Recognition of a bacterial cyclic nucleotide-binding domain by a minibinder

A methionine projects from a helix near the C-terminus of this bacterial cyclic nucleotide-binding domain-containing protein, with charged residues a turn before it and a valine a turn after. An 87-residue minibinder addresses this helix and the strands beside it. All structures and binding outcomes here are computed, and none has been checked by experiment.

Target: MVNKDVLKKLNFFSEFSDSELGKLAPLFSQRIYKAEQTMIPERAENTEMMVLVEGKVAVEVATSLSESADRLVLTMELSPGRIIEWSNAFDLAQSGGTASARAVSDVTVLVAEGQKVCQLCTKEPQLGIKMLQLILQVLTSRLKDTRMQLVSMAAQCQ

Starting binder: GLRIRYELSPEGAYLEIELPNAVVRKYADASEPGALEELKLNLAYNALSNPKATEEERERVVRLFGFVLGSEEEFLRALAEHVRRRQ

A model of the two together, with the target as the first chain:
Amino acid sequence: MVNKDVLKKLNFFSEFSDSELGKLAPLFSQRIYKAEQTMIPERAENTEMMVLVEGKVAVEVATSLSESADRLVLTMELSPGRIIEWSNAFDLAQSGGTASARAVSDVTVLVAEGQKVCQLCTKEPQLGIKMLQLILQVLTSRLKDTRMQLVSMAAQCQ
Amino acid sequence: GLRIRYELSPEGAYLEIELPNAVVRKYADASEPGALEELKLNLAYNALSNPKATEEERERVVRLFGFVLGSEEEFLRALAEHVRRRQ
């Protein structure tokens, strides 16, 4: 089981007080993926929140119907403490995701049920605001990465 | 006009900015946290400071990275901080 001292060392959790970490830590457990394993399948109904502890994760989307062709890497997550997946936290669930997450190296993540995280954030609004700010930072970063890909692709189309 | 080529893979990233009068390019190994953000800012700085770039080309770079980063003000603020950290 994950204790709050482990969480404290990750950048994602650095903004939470010891009391808040004590409430978050019981919701998380460690999971390990080997290099080249799929962590989040395309179109999966994902109910888990994932936070990176160590390793490299490629977030990808298929650009064709063929599994073996035309995959676009949307972003690389390699910073300890980054949120990789936040489904069902704050009811941000969507109609089956089209992006996948693949371990590029051996990967260690912390995993929690999204609904439990959401319930805690609702009961503890100050903790919830911090969680939303961290999720918003990741969303903003991914938007910037998408915009970079967009301008690059637009230049290719003339 | 202005051309950007951005290629991201598990091995790293390649970014190239091509202007009518100047080309700047850089690779980044994506093995370090923040390397991709530094790549974007470093390349934008190199394009804006290139003595062969015209003022119109510099304005195009500012507009483009403003779109990518959210606004021109946000881009210029990030760039100034980047320059301060590196120089």

The target's methionine, Met148, meets binder residues Tyr6, Lys40, Phe65 and Val68, while its valine, Val151, meets Ile4, Leu64 and Phe67. Binder Lys40 and Glu74 form salt bridges with target Asp145 and Lys144, respectively, and binder Leu8 rests on the neighboring strand. Each candidate is compared with the parent sequence, the best design up to that point.

1. What the I4V and K40L candidate does to predicted binding is reduce it sharply. In the parent, strand residue Ile4 touches target Val151, and helix residue Lys40 pairs with target Asp145 while lying against Met148. Valine shortens the first contact and leucine cannot make the salt bridge. The candidate finds no reliable placement, and either edit could be responsible.

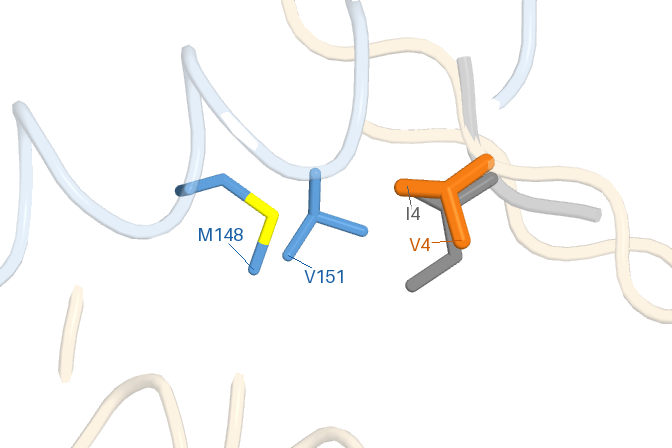
I4V near target Met148 and Val151, with the old side chain gray, the new one orange and target residues blue. Throughout, dashed lines are the polar contacts of just the one model drawn; the text follows the consensus of the predictions, so the two can differ.

2. Should the binder carry L64R and L69F, its predicted affinity falls steeply. Both leucines belong to the binder's second helix, Leu64 against target Val151 and Leu69 against target Lys144. The edits add a charge and a bulky ring, but with no dependable model of the complex their effects cannot be separated.

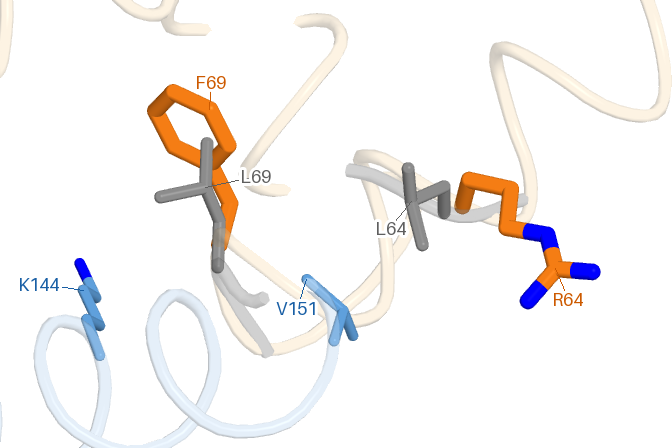
L64R and L69F, overlaid on the parent's pose, near target Lys144 and Val151.

3. For the L8M and A30Q candidate, the computed strength of binding shrinks. Binder Leu8 covers target Val73, Thr75 and Met76, whereas methionine loses Thr75. In a binder loop, Ala30 grazes target Leu78, and glutamine makes no lasting contact. Binder Leu15 newly reaches target Met148, but this apparently does not make up for the thinner packing along the strand.

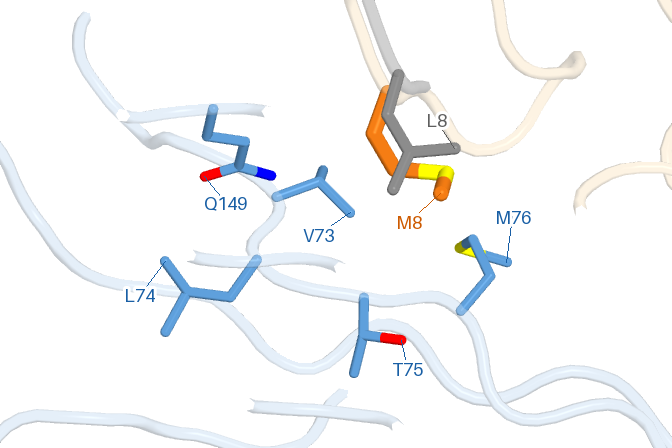
L8M beside target Val73, Thr75 and Met76.

4. If S31H and F67K go ahead, the parent sequence is predicted to remain by far the better binder. Loop residue Ser31 only brushes target Lys56 and Leu78. Phe67 lies against target Arg147, Leu150 and Val151 and makes a backbone hydrogen bond to Arg147. Lysine replaces its ring with a positive charge near that arginine, a plausible though unisolated reason why no convincing complex emerges.

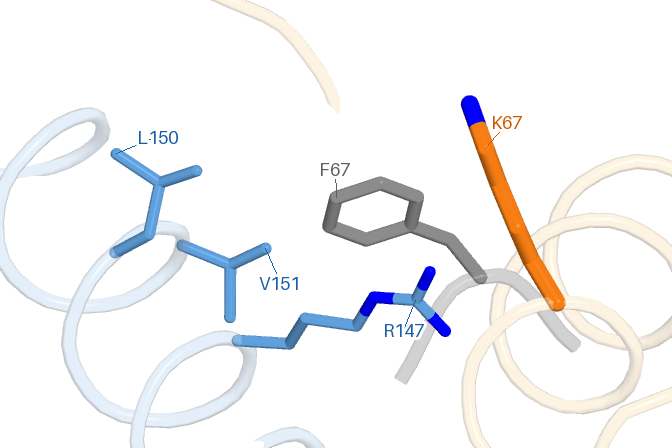
F67K, overlaid on the parent's pose, near target Arg147, Leu150 and Val151.

5. The candidate with A30H, P33A, L69E and E74Q is predicted to bind far more weakly than the parent sequence. Binder Ala30 and Pro33 lie by target Leu78, while Leu69 and Glu74 hold target Lys144 through packing and a salt bridge. Both regions change at once, and the uncertain placement that results singles out no edit.

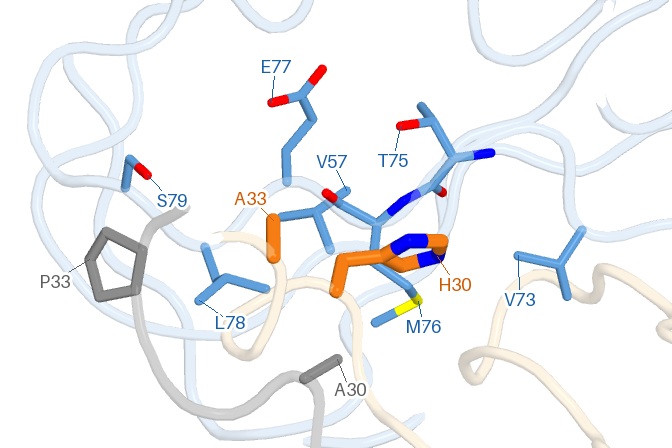
P33A and A30H, overlaid on the parent's pose, near target Met76, Leu78 and Ser79.

6. Relative to the parent sequence, L69F with E74V seems to leave predicted complex formation about unchanged. Phe69 rests against target Lys144 as leucine does, and Val74 gives up the salt bridge to it. Binder Glu37 takes over that bridge, Tyr6 gains a hydrogen bond to target Asp145, and Leu15 reaches target Met148. Glu74 thus appears replaceable when another acid is within reach. The starting design remains the parent.

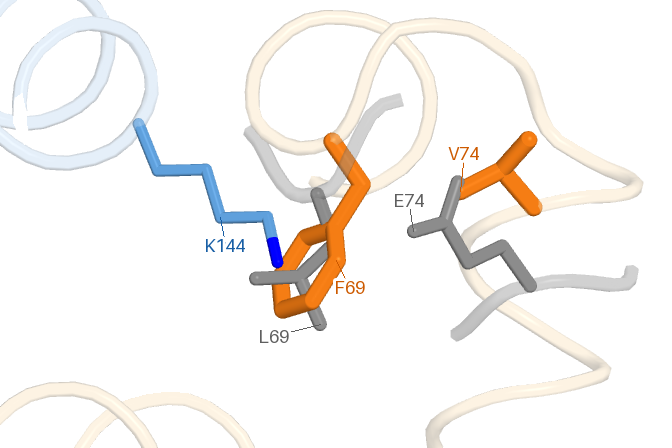
L69F and E74V beside target Lys144.

7. What R5E, L8D, A30M and K40H together do to predicted binding is greatly reduce it. Binder Arg5 and Ala30 are marginal contacts, but Leu8 and Lys40 are well engaged. Aspartate would press a charge against target Val73 and Met76, and histidine, shorter and mostly neutral, is a poor substitute in the salt bridge to target Asp145. These remain inferences, since the candidate has no settled position.

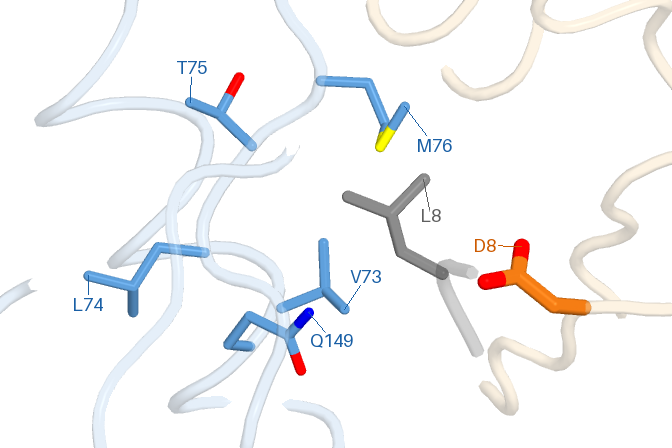
L8D, overlaid on the parent's pose, near target Val73, Thr75 and Met76.

8. Should the binder carry A30L and L69F, its predicted affinity rises greatly. Where Ala30 only grazes target Leu78, Leu30 packs against target Met76 and makes a backbone hydrogen bond to target Lys56. Phe69 keeps the contact with target Lys144, whose salt bridge passes from binder Glu74 to Glu37. Binder Leu15 reaches target Met148, and Lys40 fits more closely against target Asp145. Because L69F is part of the neutral candidate 6, the new nonpolar contact of Leu30 is an attractive explanation, although neither edit is tested alone. Both are carried forward in the new parent sequence.

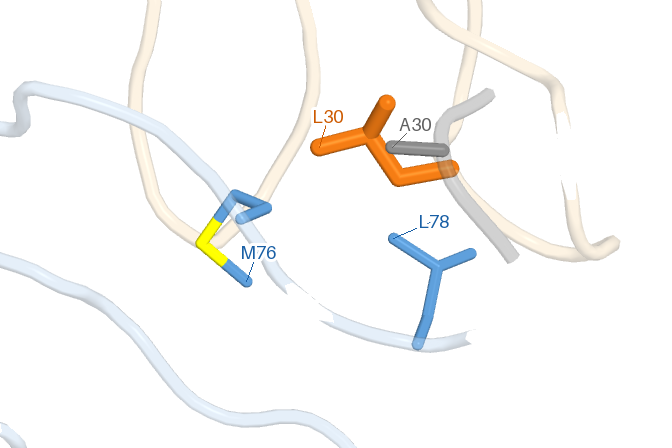
A30L beside target Met76 and Leu78.

9. For the L36R and F67I candidate, the modelled strength of binding shrinks. Leu36, in the binder's first helix, hardly meets the target. Arginine there forms hydrogen bonds to target Thr75 and the Met76 backbone, plus salt bridges to Glu77 and Asp145, but also approaches the like-charged Arg82. Ile67 only skims target Arg147 and Val151. Binder Leu30 loses its contacts, and Ile4 shifts from target Val151 to Ser152. The new polar bonds apparently fail to repay the lost packing.

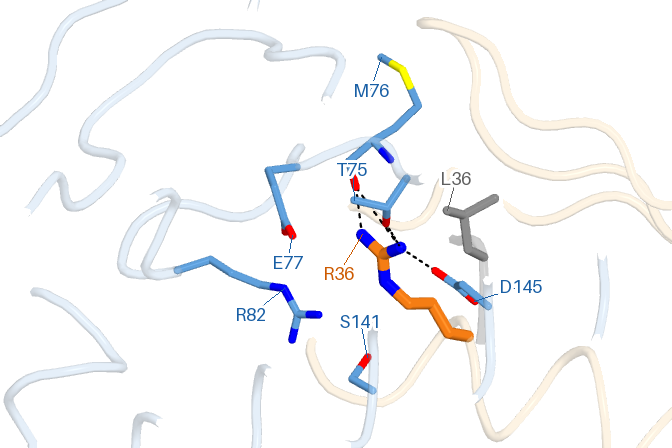
L36R among target Thr75, Met76, Glu77, Arg82 and Asp145.

10. If I4N and V68T go ahead, the parent sequence is expected to be much the better binder. Binder Ile4 covers target Val151, and Val68 lies against target Lys144 and Met148. Both replacements bring polar groups to largely nonpolar contacts, where shedding water would be costly. That may be why no credible complex is obtained.

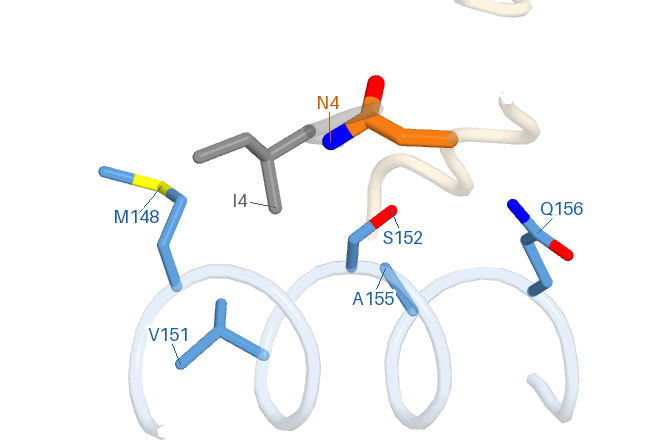
I4N, overlaid on the parent's pose, near target Met148, Val151 and Ser152.

11. The candidate with P10T and F67Y is predicted to bind about as strongly as the parent sequence. In a binder loop, Thr10 keeps proline's contacts with target Met76 and Val104 but lets go of Val73. Tyr67 retains the backbone hydrogen bond to target Arg147 and the packing against Arg147 and Val151, losing Leu150. An aromatic ring seems to preserve the main role of this position. Neither edit is kept.

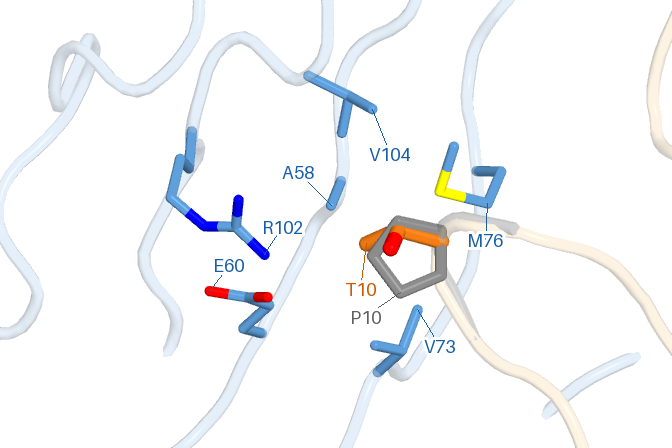
P10T near target Val73, Met76 and Val104.

12. Relative to the parent sequence, L36F with F67Q seems to strongly disfavor predicted complex formation. Phenylalanine adds bulk where binder Leu36 sits just off target Thr75, Met76 and Asp145. Glutamine removes the ring that covers target Leu150 and Val151. No trustworthy arrangement is found, which fits a need for an aromatic residue at binder position 67, though crowding at 36 may contribute.

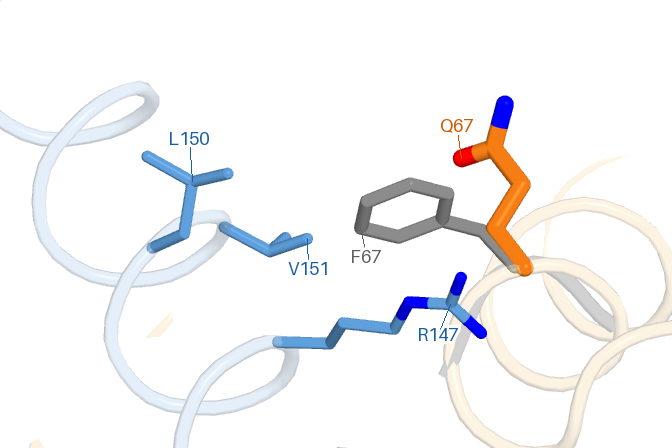
F67Q, overlaid on the parent's pose, near target Arg147, Leu150 and Val151.

13. What the Y6F and L8M candidate does to predicted binding is reduce it. Binder Phe6 keeps tyrosine's packing against target Met148 and Gln149 and its backbone hydrogen bond to Ser152. Met8 adds target Leu74 and Met76 to the Val73 and Thr75 that leucine touches in this parent. The contacts do not explain the decline, although L8M also accompanies the loss in candidate 3.

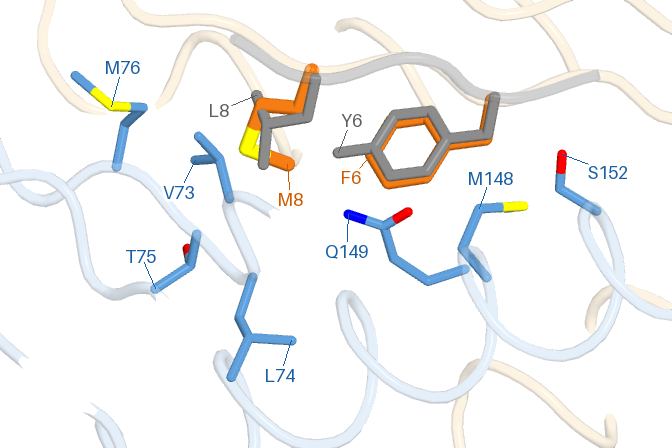
L8M and Y6F near target Val73, Thr75, Met76, Met148, Gln149 and Ser152.

14. Should the binder carry L8I and G70D, its predicted affinity holds roughly steady. Ile8 keeps target Val73 but loses Thr75. Loop residue Gly70 scarcely reaches target Arg147, whereas aspartate forms a salt bridge with it. Binder Val68 also gains contact with Arg147, and Ile4 with target Ser152. Gains along the helix may offset the loss on the strand, and the parent stays unchanged.

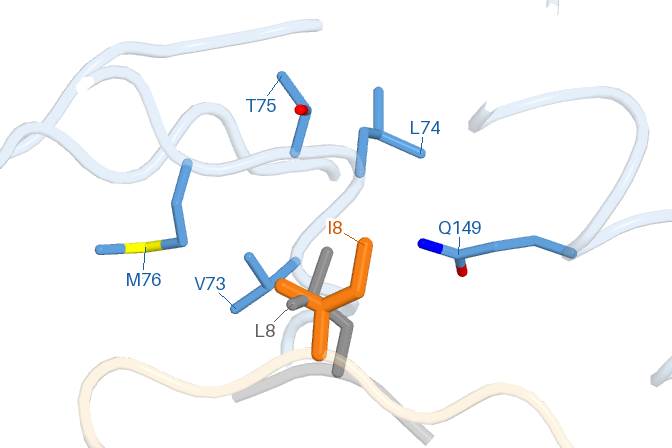
L8I beside target Val73, Thr75 and Met76.

15. For the I4Y and G70L candidate, the computed strength of binding shrinks drastically. Tyrosine is much larger than the binder's Ile4, which fits against target Val151. Replacing Gly70, near target Arg147, with leucine restricts the loop's backbone and offers the arginine no complementary charge. Either change could account for the lack of a well-defined complex.

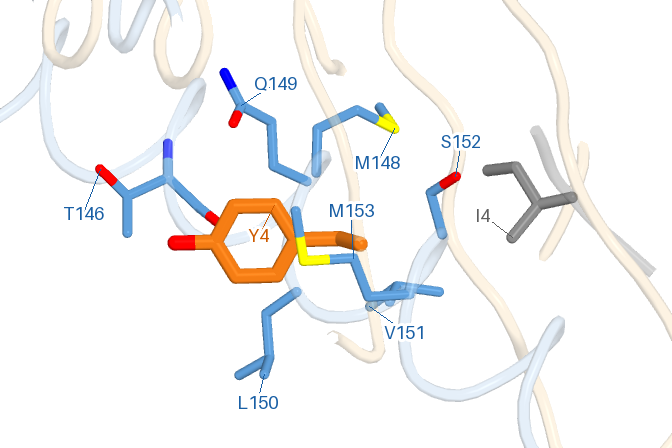
I4Y, overlaid on the parent's pose, near target Met148, Val151 and Ser152.

16. If Y6Q and F65I go ahead, the parent sequence is predicted to bind far better. Binder Tyr6 and Phe65 both press against target Met148, and Tyr6 also meets Gln149. Methionine's polarizable sulfur associates well with aromatic rings, so removing both is a likely reason why the candidate cannot be placed with confidence.

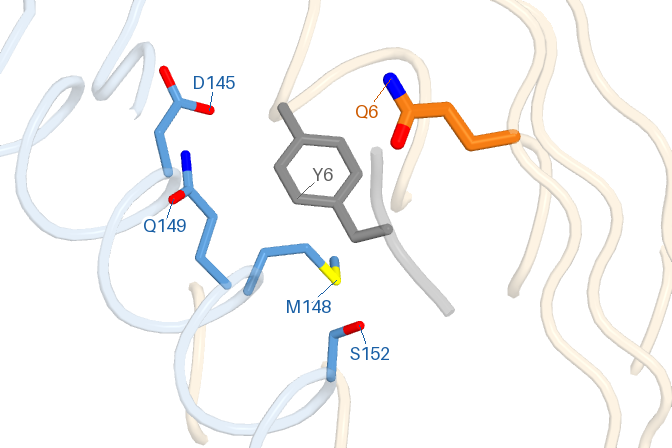
Y6Q, overlaid on the parent's pose, near target Asp145, Met148, Gln149 and Ser152.

17. The candidate with Y6F, L64I, F67D and F69L is predicted to bind much more weakly than the parent sequence. Three edits are fairly conservative, at binder positions facing target Met148, Val151 and Lys144, respectively. F67D is the most drastic, putting a small acid against target Leu150 and Val151. It is the leading suspect despite the nearby Arg147, but no reliable complex is available to confirm this.

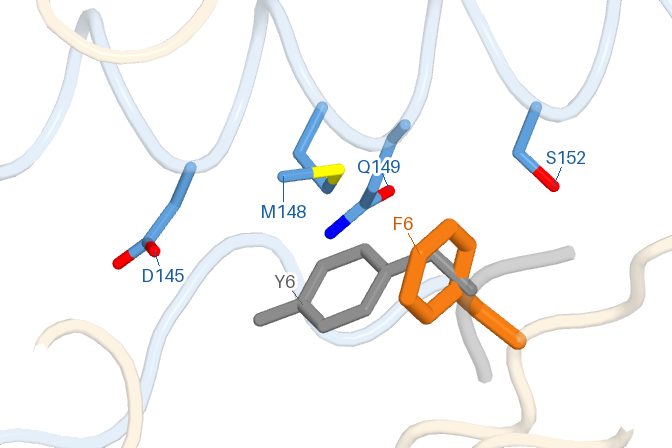
Y6F, overlaid on the parent's pose, near target Asp145, Met148, Gln149 and Ser152.

18. Relative to the parent sequence, the combination of E37D, K40Y, L43A and L64R seems to favor predicted complex formation. Binder Asp37 keeps the salt bridge to target Lys144, although it lies near the like-charged Asp145. Tyr40 trades lysine's salt bridge with Asp145 for a hydrogen bond and lays another ring against target Lys144 and Met148, which may help. Position 43 makes no lasting target contact before or after. Arg64 touches target Val151 as leucine does, presumably through its aliphatic stem, so the arginine of candidate 2 is tolerated in this setting. No edit can be credited alone, and all four are kept.

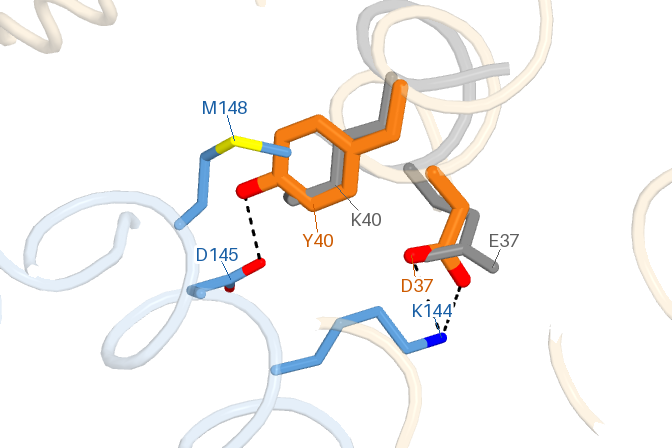
K40Y and E37D beside target Lys144, Asp145 and Met148.

Candidate 18 is the best design overall. It carries A30L, E37D, K40Y, L43A, L64R and L69F, and its confidently modelled interface is predicted to bind far better than the starting one.

Final binder: GLRIRYELSPEGAYLEIELPNAVVRKYADLSEPGALDELYLNAAYNALSNPKATEEERERVVRRFGFVFGSEEEFLRALAEHVRRRQ

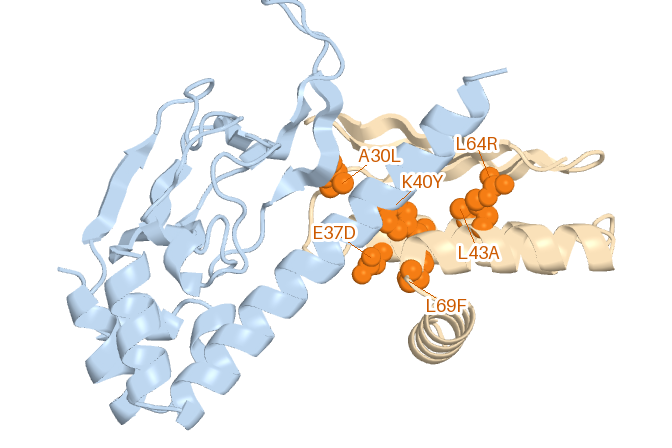
The final complex, with the target pale blue, the binder pale orange and side chains that differ from the start shown as orange spheres.

The predictions favor a binder that encloses target Met148 with aromatic and aliphatic side chains, here Tyr6, Tyr40, Phe65, Leu15 and Val68. They favor phenylalanine or tyrosine at binder position 67, against target Arg147 and Val151, and isoleucine at position 4. On the target's strand, they favor leucine at binder positions 8 and 30, covering Val73, Thr75 and Met76. Target Lys144 is best served by an acid at binder position 37 and nonpolar packing from positions 68 and 69, while target Asp145 accepts a salt bridge or a hydrogen bond from position 40.

The predictions disfavor candidates that remove the rings around target Met148 or at binder position 67, replace Ile4, put methionine at 8, or bring polar groups to 8 or 68. Since these edits always come in combination, each warning is an inference. Extra salt bridges do not appear to improve predicted binding when they come at the expense of nonpolar packing.